Scientist: The target is the pEK499-p136 HEPN domain-containing protein from Desulfovibrionaceae.

Target sequence: MGMYEGLLRDFAVRTKANLEYIDEAWELQEREGLEDRRVFNVTQLINSCLGMVVFMSENGIAPNIPIQEFCPEMKFITRLDVRNSNRNLNAFLKRFRNAISHCHIEAYGTETDIEGFNLWDGPPNGAINWRIEMNTASIRALALALVGLVEDNYPPNPRR

Starting binder: LSPGEKRFLITLTMSLEHNELVDRVADKFDGKPGIELIMEGDNLILDLRGVKEEYAKEVYSQVEEIIASYRKDFPEHKGPISLSIKEVN

Folding the sequences together gives this model.
């Protein structure tokens, strides 16, 4: 196993650890009633999920399987899916990456809390042909499932 | 329908792994007059309405060329791909 593969595994494992840490910090912040919020766990979740999705795409390890086989806890509402990208995890992740990377993402929720995101994709000068709604719990389930996929594809180095 | 203009269905059936092929075919024909793209399960259907038979055969040949190029670019995607054309009354 090369150094690059070891770094890819470390990226995934540390991403999970950091997401857990920032969730704990956010809960403490909210429990103490701080009006001037300093911890933004949902923003970090989006950034981390994008990193994991780009990682899967660029390394070719996102399998061509049904999404529900990969992550049954992940739920989303399909508003538009002209090319049926949502049947295939690999195709879904390509759409998800494109949406976030092109800032085709819009938060929804209450005045005080982000509950989820609308995401969309399409060719640069063409019509939008993909659109979903996905709550933060499902984005978290996806991020953690992607970490698991990296762990499965890049097992720990025996000496490390 | 004008005399000599007919309806054809070109059906591309493929295993789950061939989503890049879907994108390539859809990118080629999306928005073309007389062609509607429909995705149903494992089938990408090009519904050609009000076209002459020689045009439908040309579209069929263009899809064959896209399949060949795709196979060259993704040799690891070995699942079945089939292509058919049918005139519809």
């Amino acid at each position: 196993m090369g150094m690059y593969e070891g770094l890819l595994r470390d990226f995934a494992v540390r991403t999970k650890a950091n997401l857990e840490y920032i969730d704990e910090a956010w809960e403490l912040q909210e429990r103490e009633g701080l009006e001037d919020r300093r911890v933004f766990n949902v923003t970090q979740l989006i950034n981390s999920c994008l990193g994991m999705v780009v990682f899967m795409s660029e390394n070719g390890i996102a399998p061509n399987i049904p999404i529900q086989e990969f992550c049954p806890e992940m739920k989303f509402i399909t508003r538009l899916d002209v090319r049926n990208s949502n049947r295939n995890l690999n195709a879904f992740l390509k759409r998800f990456r494109n949406a976030i990377s092109h800032c085709h993402i819009e938060a929804y929720g209450t005045e005080t809390d982000i509950e989820g995101f609308n995401l969309w994709d399409g060719p640069p000068n063409g019509a939008i042909n993909w659109r979903i709604e996905m709550n933060t719990a499902s984005i978290r389930a996806l991020a953690l499932a992607l970490v698991g996929l990296v762990e499965d594809n890049y097992p720990p180095n025996p000496r490390r | 329908l004008s005399p000599g203009e007919k309806r054809f269905l070109i059906t591309l059936t493929m295993s789950l792994e061939h989503n890049e092929l879907v994108d390539r075919v859809a990118d080629k024909f999306d928005g073309k007059p007389g062609i509607e793209l429909i995705m149903e399960g494992d089938n990408l259907i090009l519904d050609l309405r009000g076209v002459k038979e020689e045009y439908a055969k040309e579209v069929y040949s263009q899809v064959e060329e896209i399949i060949a190029s795709y196979r060259k670019d993704f040799p690891e995607h070995k699942g079945p791909i089939s292509l058919s054309i049918k005139e519809v009354n």

Colleague: Every structure and outcome here reflects a computational view of the interface, not a laboratory measurement.

Scientist: Should the binder variant p.Asn19Gln/p.Asp23Lys/p.Ala26Gln be considered a downgrade from the starting design?

Colleague: Yes, a predicted downgrade. All three sit in the binder's first helix. Asn19 rests against target Asn88 and Ala91, Ala26 against target Arg83, and Asp23 forms salt bridges with target Arg83 and Lys94. Lysine plausibly turns that attraction into repulsion, but the variant has no reliable placement, so its contacts are unknown.

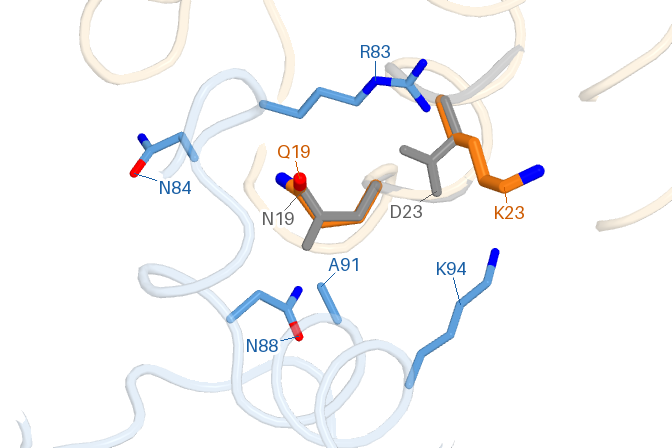
p.Asn19Gln/p.Asp23Lys overlaid on the earlier pose near target Arg83, Asn88, Ala91 and Lys94, with old side chains gray, new ones orange and target residues blue. In every panel, a dashed line is a polar contact in that particular model; the text counts only contacts that most of the models share.

Scientist: Quick question: does p.Leu16Ile/p.Asn19Asp/p.Met39Gln make the binder bind better?

Colleague: No, it is predicted to bind worse, with an uncertain pose. Binder Leu16, in a loop, nestles against target Ile65, Pro66, Arg87 and Asn88, while Met39, on the second strand, lies against target Arg83 and Asn84. Added charge at 19 and polarity at 39 may disfavor close packing.

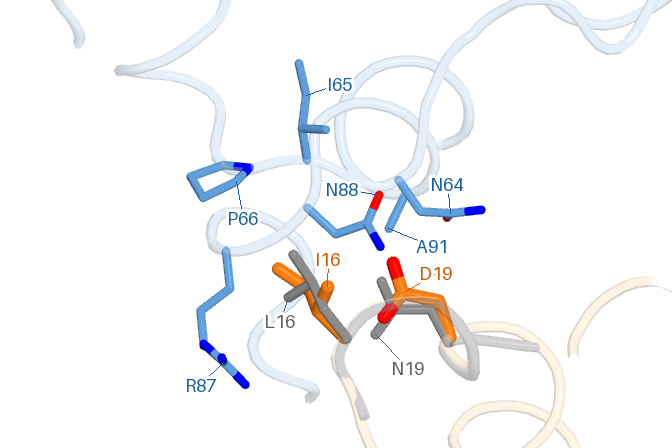
p.Leu16Ile/p.Asn19Asp overlaid on the earlier pose near target Pro66, Asn88 and Ala91.

Scientist: Does p.Leu16Gly/p.Asp27Gly/p.Asp42Glu make the association less stable?

Colleague: Yes, the modelled association is less stable and poorly defined. Glycine removes Leu16's packing side chain and helical Asp27's charge, which pairs with target Arg83. Binder loop residue Asp42 pairs with target Arg87; glutamate keeps that charge but reaches farther.

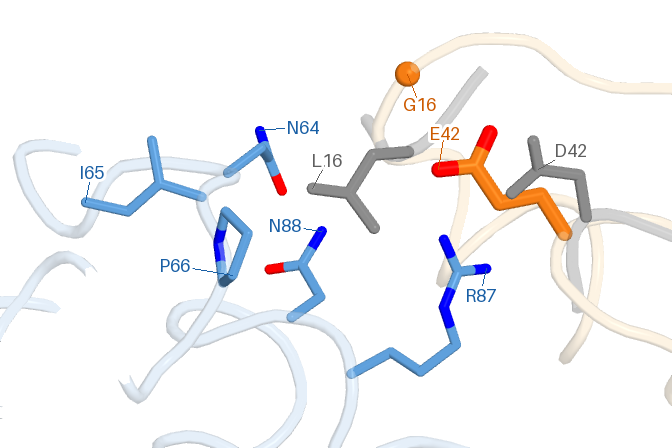
p.Leu16Gly/p.Asp42Glu overlaid on the earlier pose near target Pro66, Arg87 and Asn88.

Scientist: Suppose p.Asn19Asp/p.Asp27Arg were introduced. What would happen to binding?

Colleague: It is predicted to weaken, and no dependable pose emerges. Arginine at 27 would face target Arg83 with a like charge, a likely liability, though aspartate at 19 may contribute.

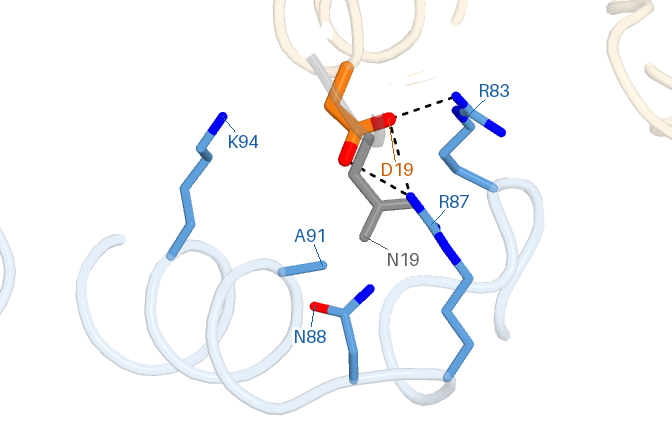
p.Asn19Asp near target Arg87, Asn88 and Ala91.

Scientist: Does p.Leu16Met/p.Gly41Asn lose affinity?

Colleague: Yes, predicted affinity is lost, leaving the placement unclear. The backbone of binder Gly41 hydrogen-bonds to target Arg87, and a side chain might crowd that loop. Methionine is also more flexible than leucine. The starting design remains the running best.

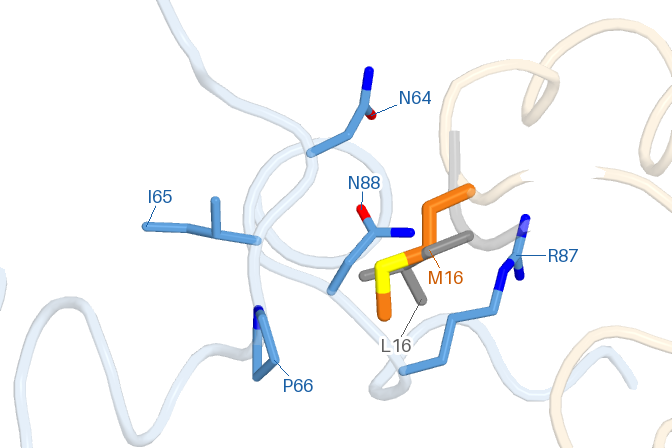
p.Leu16Met near target Ile65, Pro66, Arg87 and Asn88.

Scientist: Is p.Ala26Phe/p.Glu40Phe a downgrade from the running best?

Colleague: No, a predicted upgrade, and both replacements carry forward. Alanine at 26 reaches only target Arg83, whereas phenylalanine also covers target Val82. A ring suits valine and the flat end of arginine, which may explain the gain. Binder position 40 makes no lasting target contact either way, but an indirect contribution remains possible.

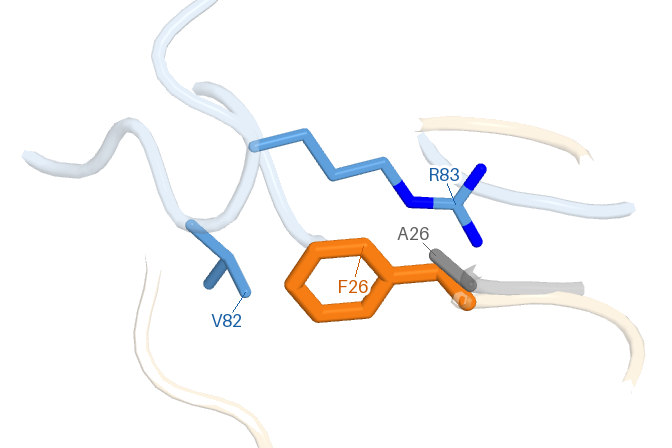
p.Ala26Phe beside target Val82 and Arg83.

Scientist: Does p.Asn19Asp/p.Asp27Ile improve binding?

Colleague: No, it is predicted to bind far worse, without a settled pose. Isoleucine cannot keep Asp27's salt bridge to target Arg83, and aspartate would put charge beside nonpolar target Ala91. Either could hurt.

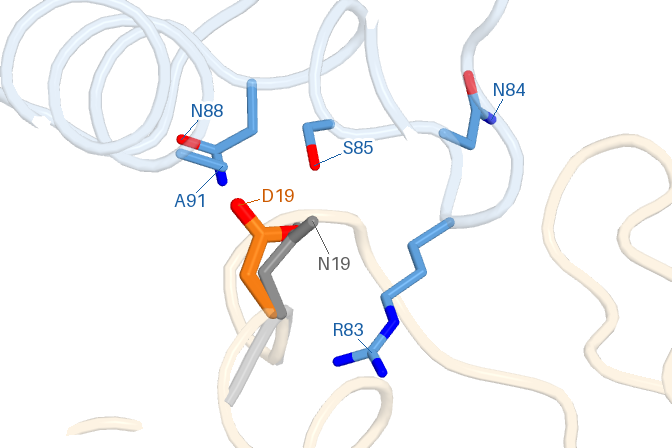
p.Asn19Asp overlaid on the earlier pose near target Asn88 and Ala91.

Scientist: Does p.Leu16Pro/p.Phe26Leu destabilize the association?

Colleague: Yes, greatly in the prediction, and the placement becomes unreliable. Binder Leu16 makes a backbone hydrogen bond to target Asn88, which proline could disturb, since it constrains the backbone and lacks an amide hydrogen. Leucine at 26 also gives up the ring against target Val82 and Arg83.

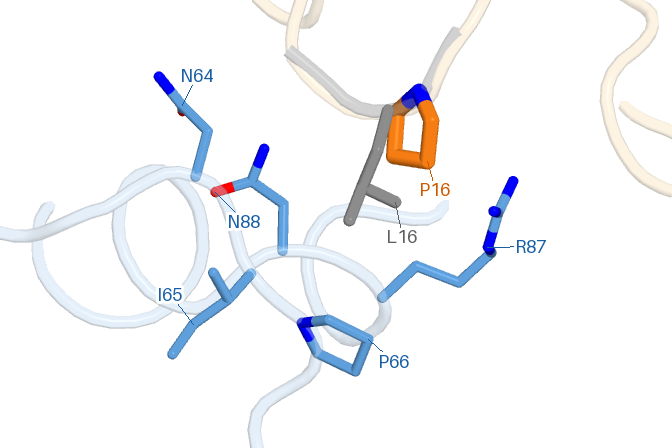
p.Leu16Pro overlaid on the earlier pose near target Pro66, Arg87 and Asn88.

Scientist: What would p.Leu16Asn/p.Glu17Lys/p.Asp27Val do to binding?

Colleague: It is expected to weaken sharply, with no clear pose. Position 16 turns polar, binder Glu17 reverses charge beside target Asn64, and position 27 loses its charge pairing with target Arg83. Their effects cannot be separated.

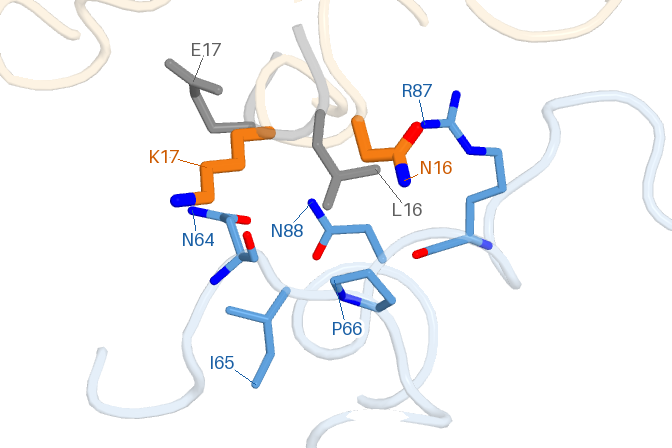
p.Leu16Asn/p.Glu17Lys overlaid on the earlier pose near target Asn64, Ile65 and Pro66.

Scientist: Does p.Leu16Ile/p.Glu17Gln/p.Met39Phe lose affinity?

Colleague: No, predicted affinity is about preserved, and the running best stands. Ile16 drops target Ile65 but keeps Pro66, Arg87 and the hydrogen bond to Asn88. Gln17 still meets target Asn64, and Phe39 still covers target Arg83 and Asn84. This suggests the earlier design with Ile16 suffered more from its other replacements, although the background differs.

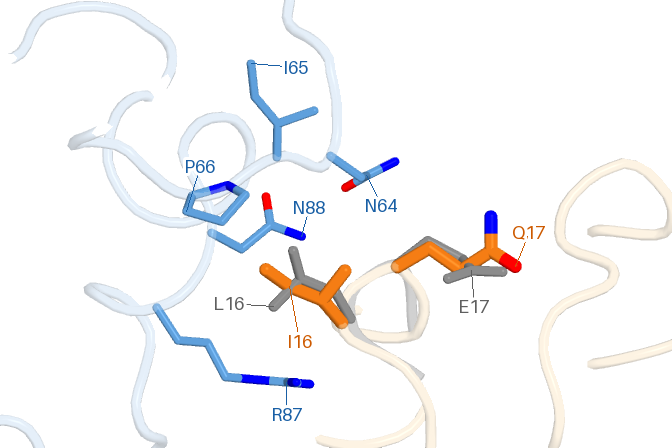
p.Leu16Ile/p.Glu17Gln near target Asn64, Pro66, Arg87 and Asn88.

Scientist: Should p.Leu16Met/p.Phe26Gly/p.Gly41Phe count as a downgrade?

Colleague: Yes, a large predicted downgrade, with no trustworthy pose. Glycine strips the ring from 26 and tends to loosen helices. Phenylalanine adds bulk at 41, where the binder backbone now hydrogen-bonds to target Asn84 and Arg87, so crowding is plausible.

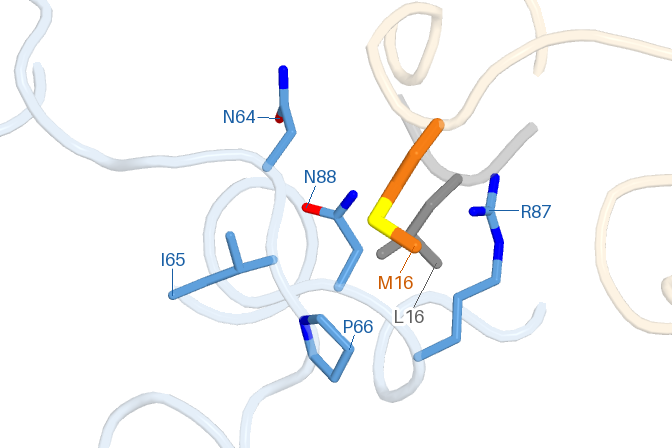
p.Leu16Met beside target Pro66, Arg87 and Asn88.

Scientist: Does p.Leu16Met/p.Asp23Gly/p.Phe26Ile bind better?

Colleague: No, predicted binding is much worse, and its geometry is unresolved. Both Asp23's salt bridge and Phe26's ring address target Arg83, so removing them together probably undermines that anchor. Methionine's share is unknown.

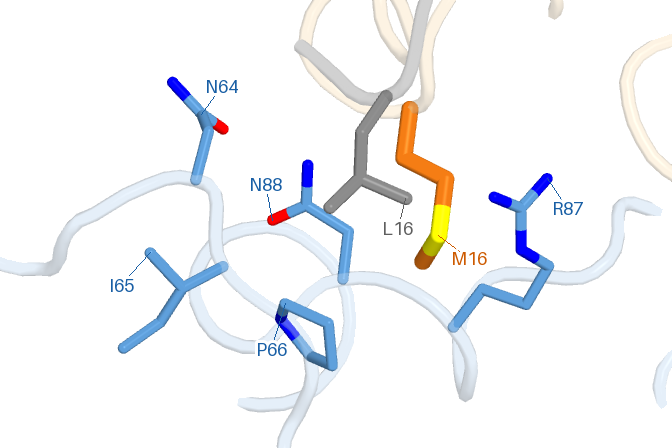
p.Leu16Met overlaid on the earlier pose near target Pro66, Arg87 and Asn88.

Scientist: Does p.Leu1Met/p.Leu12Ala/p.Ser15Pro make the association less stable?

Colleague: No, the modelled association becomes more stable, and this is the new running best. None of the original three holds a consistent target contact, and of the replacements only Pro15 grazes target Arg87. Their neighbors change, however. Binder Asn19 and the Met14 backbone gain hydrogen bonds to target Arg87, and Leu16 takes over target Asn64 from Glu17. Proline may stiffen the loop in a useful shape, but no design isolates it.

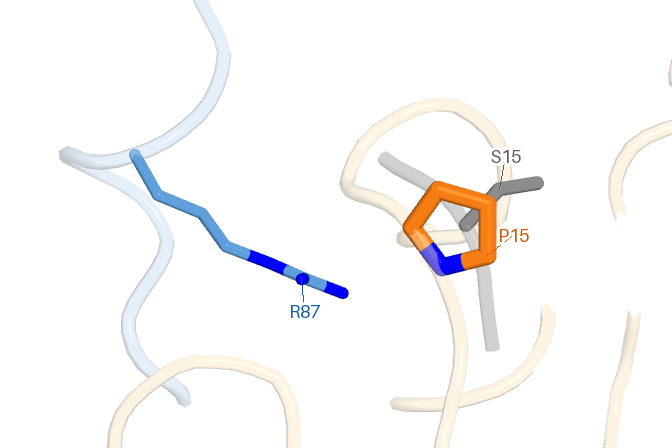
p.Ser15Pro beside target Arg87.

Scientist: Suppose p.Leu16Lys/p.Asn19Tyr were introduced. What then?

Colleague: Binding is predicted to weaken greatly, leaving no convincing pose. Binder Asn19 now hydrogen-bonds to target Arg87 and the Asn84 backbone, a spot tyrosine may overfill. Lysine at 16 would also bring positive charge near target Arg87.

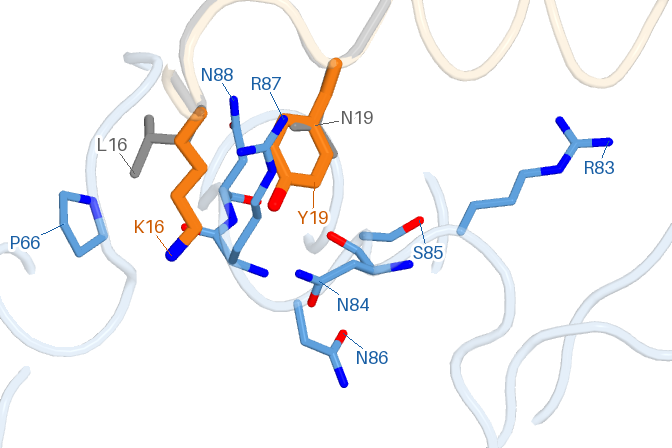
p.Leu16Lys/p.Asn19Tyr overlaid on the earlier pose near target Pro66, Asn84, Arg87 and Asn88.

Scientist: Does p.Leu16Phe/p.Asp42Gln lose affinity?

Colleague: Yes, much of the predicted affinity goes, and the docking is uncertain. Neutral glutamine cannot maintain Asp42's salt bridge with target Arg87, and phenylalanine may be too broad for Leu16's place by target Pro66.

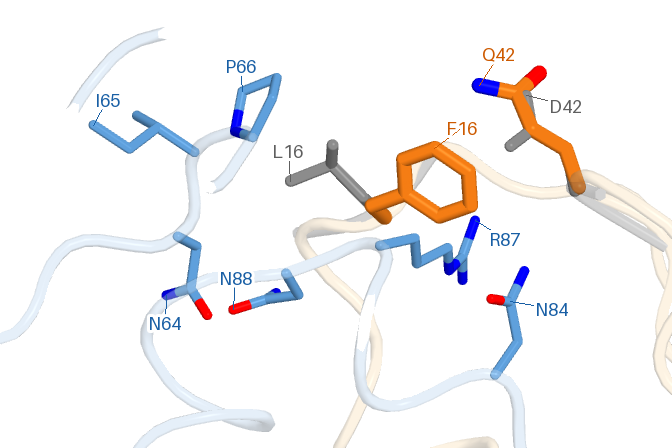
p.Leu16Phe/p.Asp42Gln overlaid on the earlier pose near target Pro66, Arg87 and Asn88.

Scientist: Is p.Met14Ile/p.Gly79Ser/p.Ser84Thr a downgrade?

Colleague: No, a predicted upgrade that becomes the running best. Binder Ile14 keeps the backbone hydrogen bond to target Arg87, while binder positions 79, in a loop, and 84, on the fourth strand, still have no persistent target contact. Leu16 loses target Asn64, and Asn19 loses its packing against target Arg87. The contacts do not explain this gain.

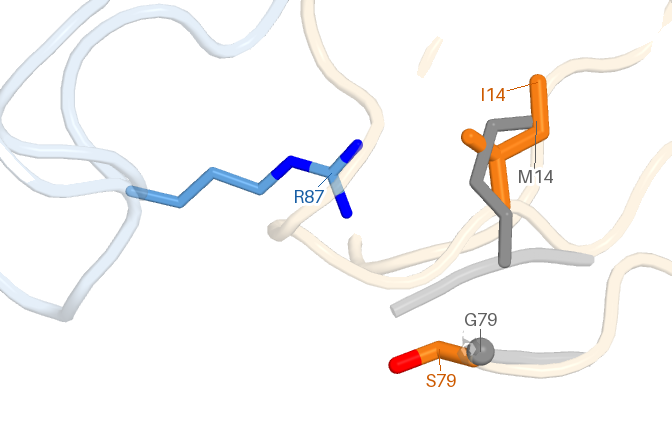
p.Met14Ile/p.Gly79Ser, with target Arg87 drawn.

Scientist: Does p.Ile14Glu/p.Phe26Trp/p.Asp42Tyr improve binding?

Colleague: No, it is predicted to bind far worse, with no firm placement. Tyrosine removes the charge facing target Arg87, and glutamate at 14, which contacts that arginine through its backbone, apparently does not compensate. Tryptophan may also be oversized beside target Val82.

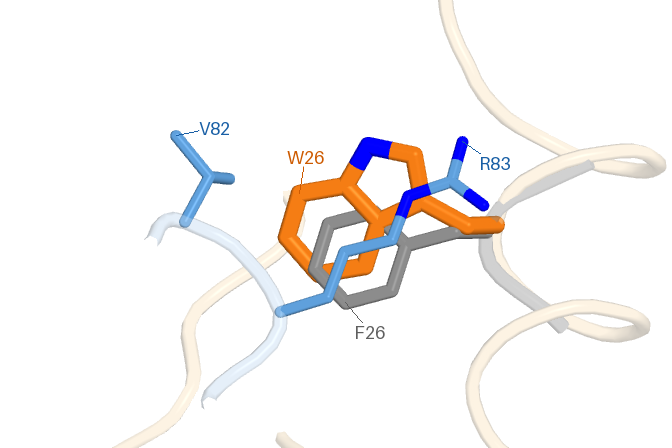
p.Phe26Trp overlaid on the earlier pose near target Val82 and Arg83.

Scientist: Does p.Glu17His/p.Val22Glu/p.Gly41Tyr make the association less stable?

Colleague: Yes, far less stable in the prediction, with the pose in doubt. Binder Glu17 only brushes target Asn64 and Asn88, as helical Val22 does target Arg83 and Arg87. Gly41's backbone hydrogen-bonds to target Asn84, so a ring there could obstruct the approach, though the other replacements may matter too.

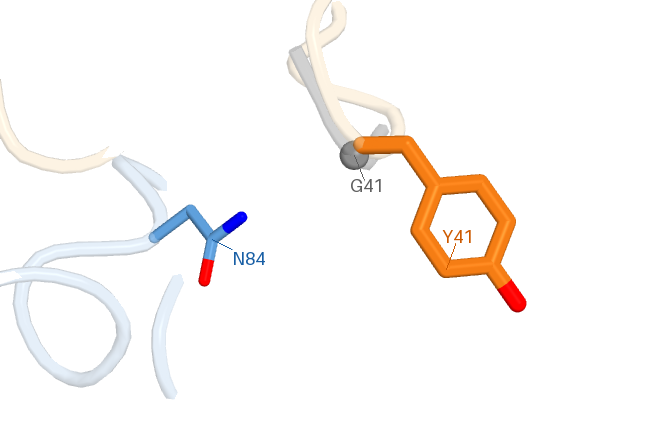
p.Gly41Tyr overlaid on the earlier pose near target Asn84.

Scientist: Which design is best overall?

Colleague: The one carrying p.Leu1Met/p.Leu12Ala/p.Met14Ile/p.Ser15Pro/p.Ala26Phe/p.Glu40Phe/p.Gly79Ser/p.Ser84Thr. It is predicted to bind far better than the start, with a confidently modelled interface.

Final binder: MSPGEKRFLITATIPLEHNELVDRVFDKFDGKPGIELIMFGDNLILDLRGVKEEYAKEVYSQVEEIIASYRKDFPEHKSPISLTIKEVN

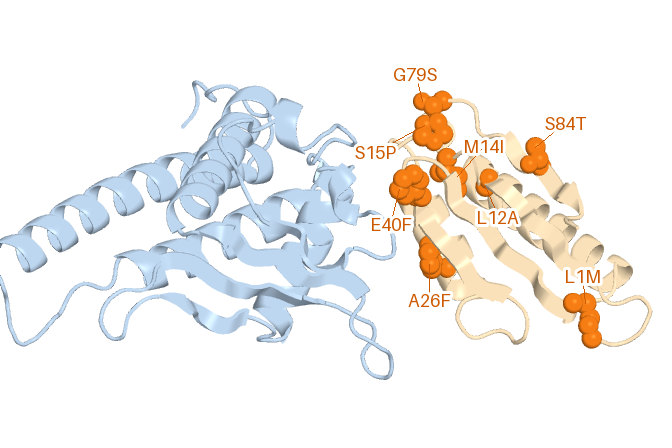
The whole final complex, with the target pale blue, the binder pale orange and side chains that differ from the start as orange spheres.

Scientist: What does this target want from a binder?

Colleague: The predictions favor surrounding two target arginines. Arg83 takes salt bridges from binder Asp23 and Asp27, with packing from Phe26, which also covers target Val82, and from methionine or phenylalanine at 39. Target Arg87 takes a salt bridge from binder Asp42 and hydrogen bonds from Asn19 and the backbone at 14, next to Pro15. The predictions also favor leucine or isoleucine at binder position 16, against target Pro66 and backbone-bonded to Asn88, and glycine at 41, close to target Asn84.

They disfavor removing or reversing those negative charges, adding bulk at 19 or 41, aspartate at 19, polar residues at 16, and trading away Phe26. Every design changes several positions together, so these preferences are inferences from combinations.